The target was bacteriohemerythrin from Clostridium.

Target sequence: MSLLIWNKMYMVGITEFDEQHKKLIVLINKLYDAMKEGDGKKVLKDILNELIEYAKYHFKSEEKYFVEFNYPEKAEHVEGHNYFRKSVSDLKNRSDEGKPVFTMELMTFLKQWLVIHSMDSDKKYGKFLNEKGVY

Starting nanobody sequence: QVQLVESGGGLVQPRGSLRLSCAASGFTLRISSMSWYRQAPGKEREMVSTINLFTGKKNYSDSVKGRFTISRDNAKNTVYLHMNSLKPEDTAVYYCNAEGEDDSPWGQGTQVTVSS

Every structure and outcome below came from computation, not from laboratory measurement.

## Mutant 1: positions 29 and 32

The binder received p.Leu29Val and p.Ser32Tyr, both in CDR1. Leu29 had rested against target Ser87, Leu91 and Phe109, its backbone hydrogen-bonded to Gln112, while Ser32 grazed target Gln112 and Ile116. The call for this pair was that predicted binding went sharply down.

No reliable complex emerged, and the starting design remained the incumbent. Tyrosine may have crowded the interface, but the two effects could not be separated.

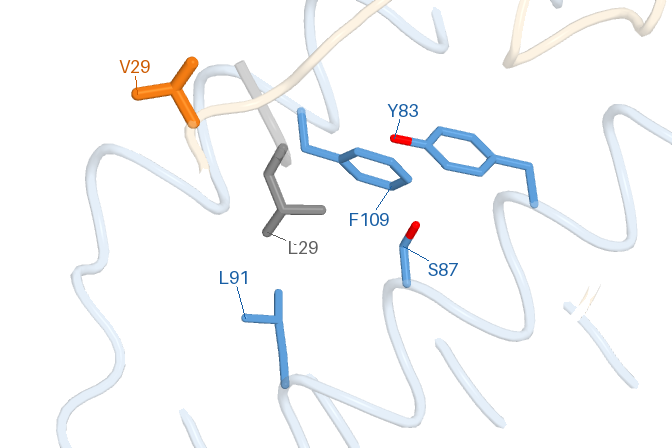
The p.Leu29Val mutation laid onto the earlier pose, with the old side chain gray, the new one orange, and target Tyr83, Ser87, Leu91 and Phe109 blue. Dashes in these pictures mark polar contacts in a single prediction; the text follows the consensus of the predictions, so the two can differ.

## Mutant 2: positions 31 and 54

This mutant combined p.Ile31Glu in CDR1 with p.Phe54Trp in CDR2. Ile31 had brushed target Tyr83 and Gln112; Phe54 had nestled among target Tyr83, Phe109, Gln112, Trp113 and Ile116, its backbone bonded to His117. Against the target, this form was predicted to perform far worse than the incumbent.

It could not be placed with confidence and was dropped. Tryptophan may have been too large for that mostly hydrophobic pocket, or glutamate too costly to bury nearby.

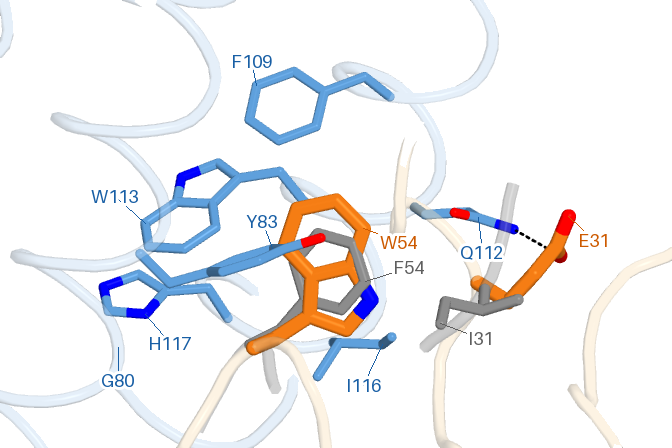
The p.Phe54Trp and p.Ile31Glu mutations with target Tyr83, Phe109, Trp113 and Ile116.

## Mutant 3: positions 32 and 58

Next came p.Ser32Ala in CDR1 and p.Lys58Arg in CDR2. Ser32 had grazed target Gln112 and Ile116, and Lys58 had formed a salt bridge with target Glu79. Owing to these mutations, the modelled complex strengthened, and both were kept.

Ala32 and Arg58 preserved those contacts, while the binder's framework Arg72 left target Tyr83 for Glu79, adding packing, a salt bridge and a hydrogen bond to its backbone. Fuller pairing of that acidic residue plausibly helped, though neither mutation could be credited alone.

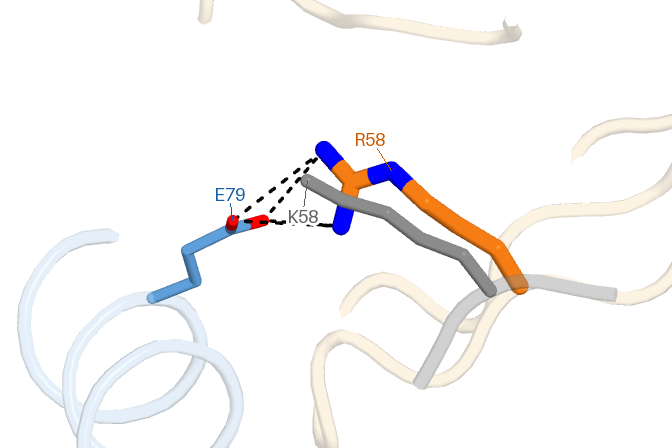
The p.Lys58Arg mutation with target Glu79.

## Mutant 4: positions 29 and 58

Here p.Leu29Met accompanied p.Arg58Gly. In the incumbent, Leu29 lay against target Ser87, Leu91, Glu105 and Phe109, and Arg58 paired with target Glu79. Under these mutations, the predicted interface became much weaker, and neither was retained.

No dependable arrangement was found. Glycine could not form the salt bridge and may have loosened CDR2; methionine's share was unclear.

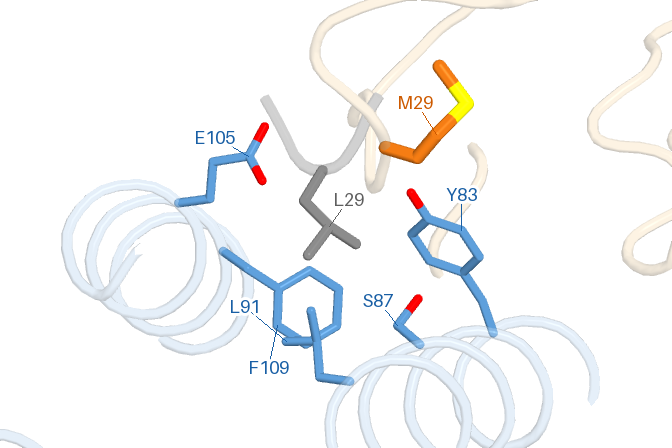
The p.Leu29Met mutation on the earlier pose, with target Ser87, Leu91, Glu105 and Phe109.

## Mutant 5: positions 27 and 58

The mutations p.Phe27Trp and p.Arg58Asn replaced a CDR1 ring lying on target Phe102 and the arginine paired with target Glu79. With the incumbent as reference, predicted affinity decreased greatly, and both were discarded.

The binder's placement was uncertain. Neutral asparagine could not supply arginine's charge, a loss shared with the previous mutant, although the larger ring might also have interfered.

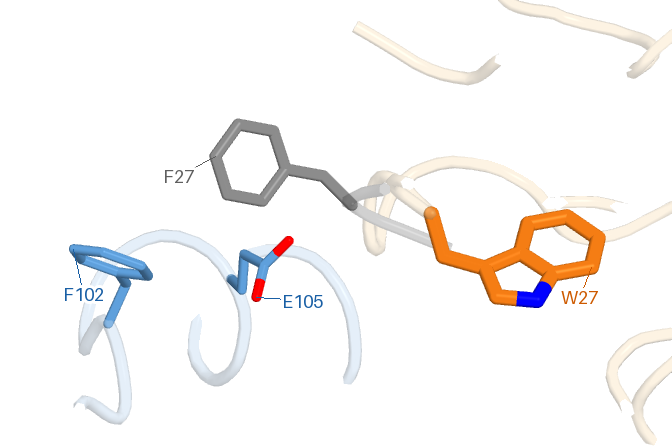
The p.Phe27Trp mutation on the earlier pose, with target Phe102 and Glu105.

## Mutant 6: positions 29, 54 and 56

This mutant carried p.Leu29Ala, p.Phe54Val and p.Gly56Ala. Leu29 had covered the target's Leu91 patch, Phe54 had filled its aromatic pocket, and CDR2 Gly56 had skimmed target Glu76 and Glu79. After these mutations, the binder was expected to bind far more loosely, so the incumbent stayed.

No trustworthy complex was obtained. Shrinking two hydrophobic side chains together probably sacrificed buried surface.

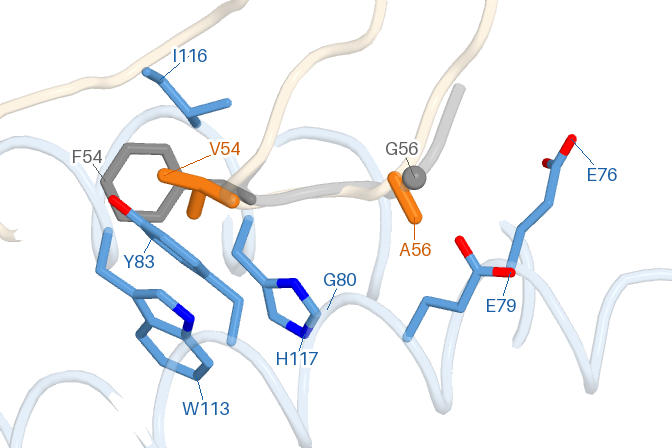
The p.Phe54Val and p.Gly56Ala mutations with target Glu76, Glu79, Tyr83 and Trp113.

## Mutant 7: positions 31 and 52

The pair p.Ile31His and p.Asn52Asp altered marginal contacts: Ile31 with target Tyr83 and Gln112, and CDR2 Asn52 with target Ile116. The computed call was that binding fell steeply, and neither was kept.

Without a reliable structure, the cause stayed open. Polar or charged groups beside a hydrophobic surface may have shed water without gaining partners.

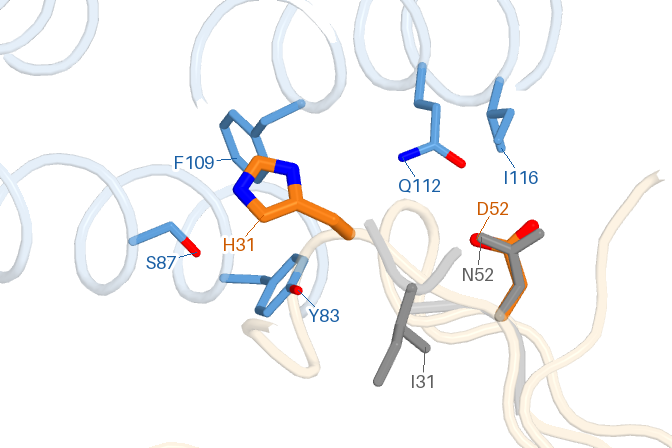
The p.Ile31His and p.Asn52Asp mutations on the earlier pose, with target Tyr83, Gln112 and Ile116.

## Mutant 8: positions 27, 30 and 51

CDR1 received p.Phe27Tyr and p.Arg30Leu, and CDR2 received p.Ile51Tyr. Phe27 had lain on target Phe102, the Arg30 backbone had bonded to target Gln112, and Ile51 had scarcely reached target Glu79. Against the target, this form was predicted to perform better than the incumbent, and replaced it.

Tyr27 met target Leu91 and Glu105, hydrogen-bonding to the latter, and Leu30 leaned on target Glu105 and Thr108. Tyr51 hydrogen-bonded to target Glu79, which binder Arg72 released. The binder's Thr28 and Ile31 backbones gained bonds to target Tyr83, and its Asn74 to the backbone of target Asn82. Tyrosine hydroxyls donating to carboxylates offered a plausible reason, but the gain belonged to the set.

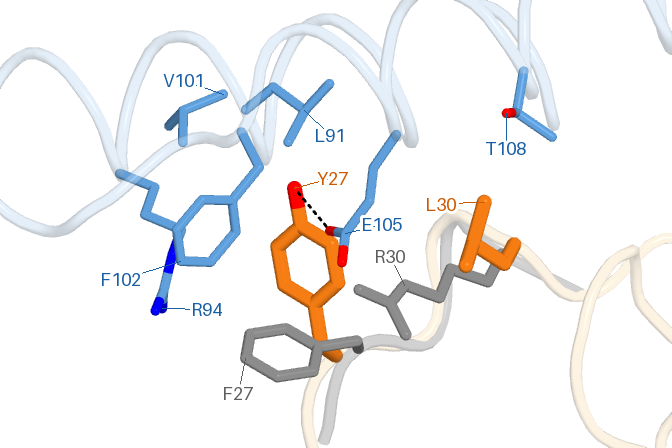
The p.Phe27Tyr and p.Arg30Leu mutations with target Leu91, Phe102, Glu105 and Thr108, the old binder laid onto the new pose.

## Mutant 9: positions 29 and 103

Here p.Leu29Ser was joined by p.Asp103Ser in CDR3. Leu29 had contacted target Leu91, Glu105 and Phe109, whereas Asp103 had no lasting partner on the target. Owing to this pair, the modelled complex strengthened, and both were carried forward.

Ser29 hydrogen-bonded to target Glu105, Ser103 stayed unengaged, and binder Tyr27 left target Leu91. A hydrogen bond apparently could replace hydrophobic packing in this remodelled loop, although removing a negative charge from CDR3 might also have helped.

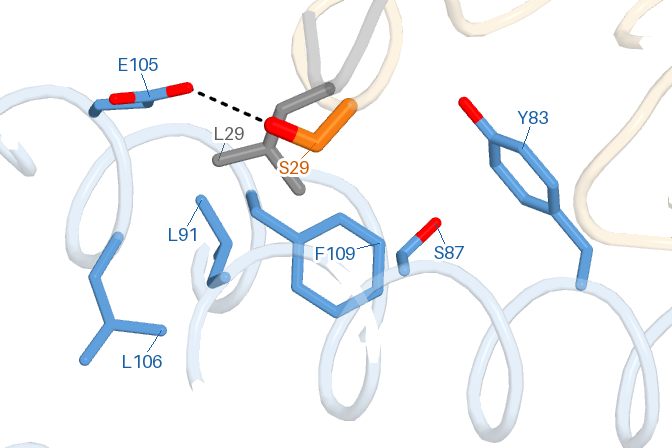
The p.Leu29Ser mutation with target Leu91, Glu105 and Phe109.

## Mutant 10: positions 27 and 30

The mutations were p.Tyr27Leu and p.Leu30Pro. Tyr27 had been resting on target Phe102 and Glu105, and Leu30 on target Glu105 and Thr108, its backbone bonded to Gln112. Under these changes, the predicted interface became much weaker, and the incumbent stood.

Leu27 made no persistent contact, and Pro30 moved to target Tyr83, Ser87, Leu91 and Phe109. Binder Thr28 traded its bond with target Tyr83 for one with Glu105, and binder Glu101 left target Thr108. Losing the ring while constraining the backbone probably displaced CDR1.

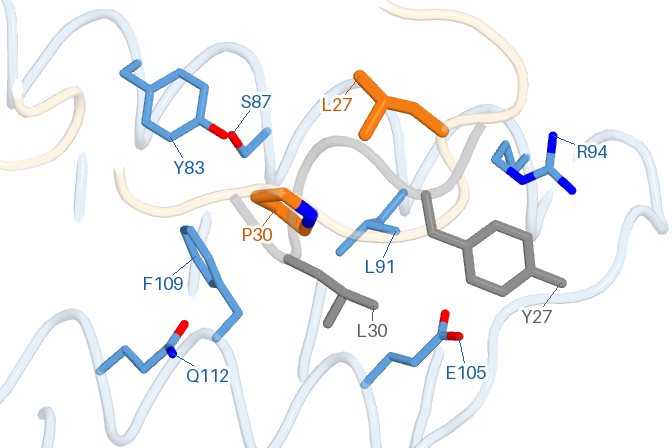
The p.Leu30Pro and p.Tyr27Leu mutations with target Tyr83, Leu91, Glu105 and Phe109.

## Mutant 11: positions 32, 33 and 99

This mutant combined p.Ala32Ser and p.Ser33Ala in CDR1 with p.Glu99Arg in CDR3. Only Ala32 had reached the target, lightly, at Gln112 and Ile116. Relative to the incumbent, predicted affinity decreased, and the set was dropped.

Ser32 made the same faint contacts and the others remained unengaged, so the contacts did not explain the decline.

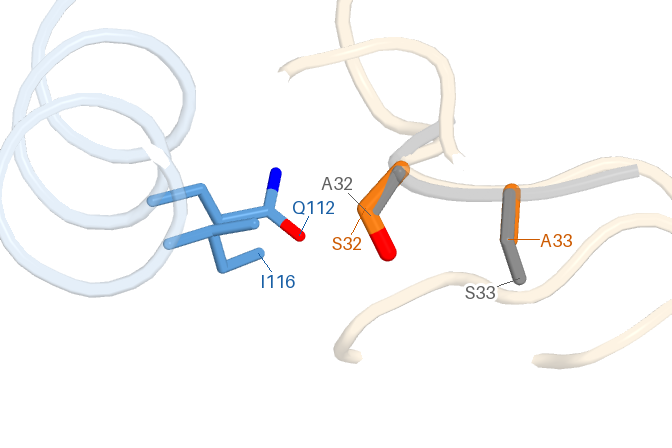
The p.Ala32Ser and p.Ser33Ala mutations with target Gln112 and Ile116.

## Mutant 12: positions 29 and 54

The pair p.Ser29Met and p.Phe54Val replaced the serine bonded to target Glu105 and the ring in the target's aromatic pocket. After these mutations, the binder was expected to bind much more loosely, and neither was adopted.

Met29 settled on target Leu91 and Phe109, and its backbone bonded to target Tyr83 in place of binder Thr28. Val54 stayed in the pocket but no longer reached target Phe109 or Gln112. An underfilled pocket would also fit mutant 6, though methionine at 29 had likewise featured in mutant 4.

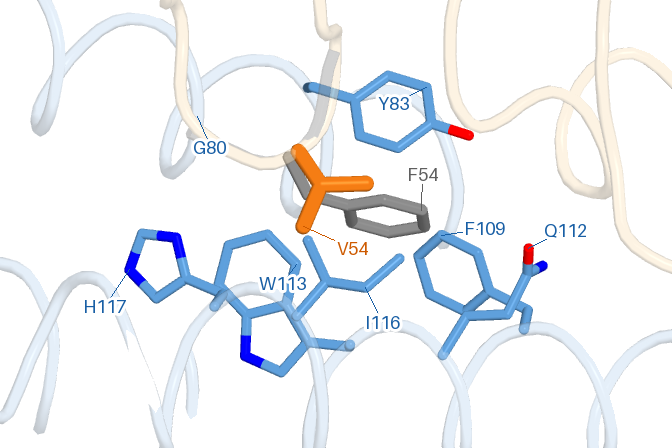
The p.Phe54Val mutation with target Tyr83, Phe109, Gln112, Trp113 and Ile116.

## Mutant 13: positions 27 and 30

With p.Tyr27Val and p.Leu30Phe, the binder changed the residues spanning target Phe102, Glu105 and Thr108. The call was that predicted binding went down, leaving the incumbent in place.

Val27 had no stable contact, and Phe30 shifted to target Ser87, Leu91 and Phe109. Bonds from binder Thr28 to target Tyr83 and from binder Ser29 to target Glu105 disappeared. The new hydrophobic packing apparently could not repay those losses.

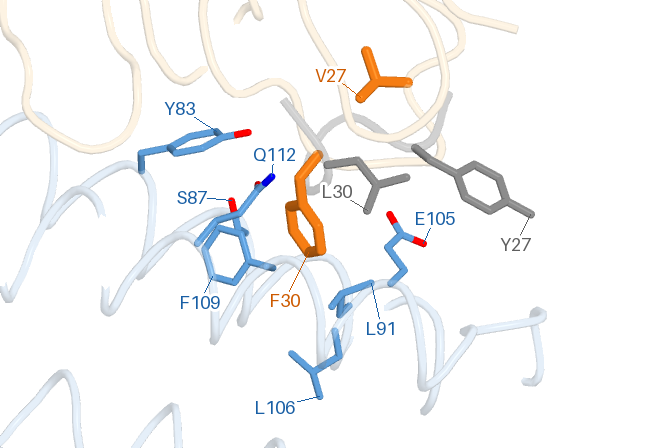
The p.Leu30Phe and p.Tyr27Val mutations with target Ser87, Leu91, Glu105 and Phe109.

## Mutant 14: positions 30 and 54

Here p.Leu30Asn accompanied p.Phe54Trp. Leu30 had leaned on target Glu105 and Thr108, and Phe54 had occupied the pocket around target Trp113. Against the target, this form was predicted to perform far worse than the incumbent, and was set aside.

As in mutant 2, tryptophan at 54 came with no credible placement. That suggested a size limit, although losing leucine's packing could have contributed.

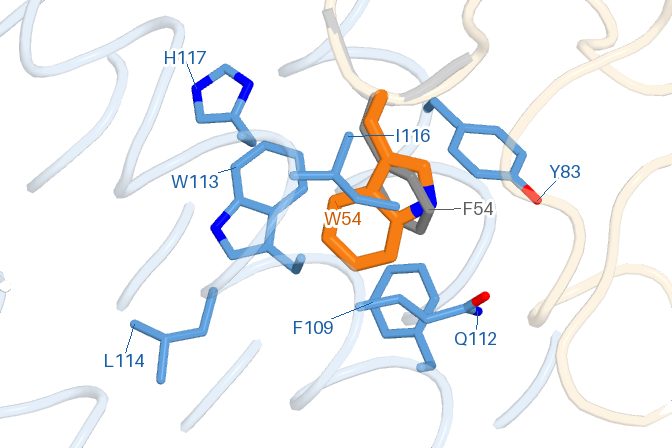
The p.Phe54Trp mutation on the earlier pose, with target Tyr83, Phe109, Trp113 and Ile116.

## Mutant 15: positions 33, 99 and 100

The mutations p.Ser33Ala and p.Glu99Arg returned, now with p.Gly100Leu in CDR3. Of the old residues, only Gly100 had brushed the target, at Gln112. Owing to this set, the modelled complex strengthened, and all three were kept.

None of the new residues touched the target consistently, so direct contacts gave no explanation. Comparison with mutant 11 pointed to adding Leu100, retaining Ala32, or both, perhaps through loop shape.

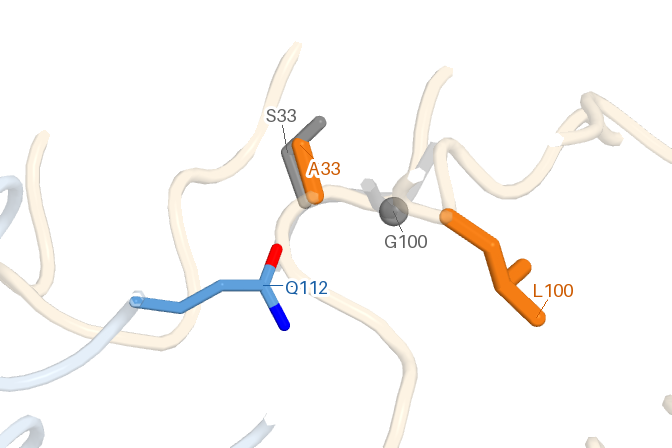
The p.Gly100Leu and p.Ser33Ala mutations with target Gln112.

## Mutant 16: positions 27, 31 and 101

This mutant carried p.Tyr27Arg, p.Ile31Phe and p.Glu101Arg. Tyr27 had lain against target Arg94 and Glu105, the Ile31 backbone had bonded to target Tyr83, and CDR3 Glu101 had touched target Thr108. Under these mutations, the predicted interface became weaker, and none was retained.

Arg27 formed a salt bridge with target Glu105 but left Arg94, while Phe31 and Arg101 preserved the earlier contacts. Despite new packing elsewhere, binder Thr28 lost target Tyr83, and binder Leu30 lost target Thr108 and Gln112. Disturbing CDR1 probably cost more than the salt bridge returned.

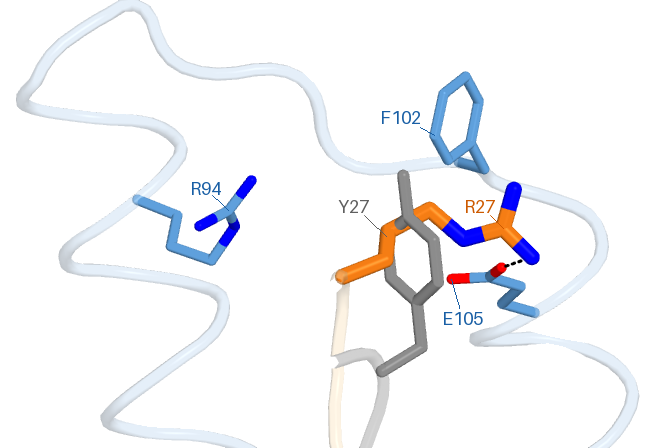
The p.Tyr27Arg mutation with target Arg94, Phe102 and Glu105.

## What the predictions favored

Mutant 15 was the best overall, predicted to bind far better than the start. It carried p.Phe27Tyr, p.Leu29Ser, p.Arg30Leu, p.Ser32Ala, p.Ser33Ala, p.Ile51Tyr, p.Lys58Arg, p.Glu99Arg, p.Gly100Leu and p.Asp103Ser.

Final sequence: QVQLVESGGGLVQPRGSLRLSCAASGYTSLIAAMSWYRQAPGKEREMVSTYNLFTGKRNYSDSVKGRFTISRDNAKNTVYLHMNSLKPEDTAVYYCNARLEDSSPWGQGTQVTVSS

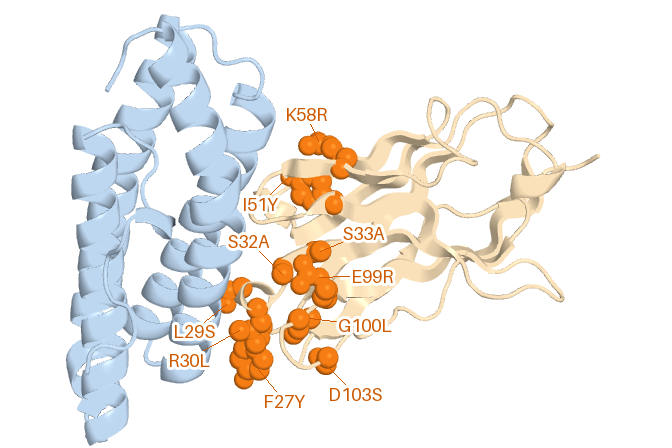
The whole final complex, with the target pale blue, the binder pale orange and side chains differing from the start as orange spheres.

In CDR2, the predictions favored phenylalanine at binder position 54, among target Tyr83, Phe109, Gln112, Trp113 and Ile116, flanked by binder Leu53 and Thr55. Target Glu79 was best served by a hydrogen-bond donor at binder position 51 and a positive charge at 58.

In CDR1, they favored tyrosine at 27 and leucine at 30 around target Glu105, with small residues at 29 and 32. That loop held target Tyr83 and Gln112 through the backbones of binder Thr28, Leu30 and Ile31. The binder's framework Asn74 and Asn77 engaged target Lys86, and CDR3 made steady contact only through Glu101.

The predictions disfavored combinations that put valine or tryptophan at binder position 54, removed the charge at 58, placed polar residues at 31, or replaced Tyr27 and disturbed the CDR1 backbone bonds. Because mutations always came in groups, each of these preferences remained an inference.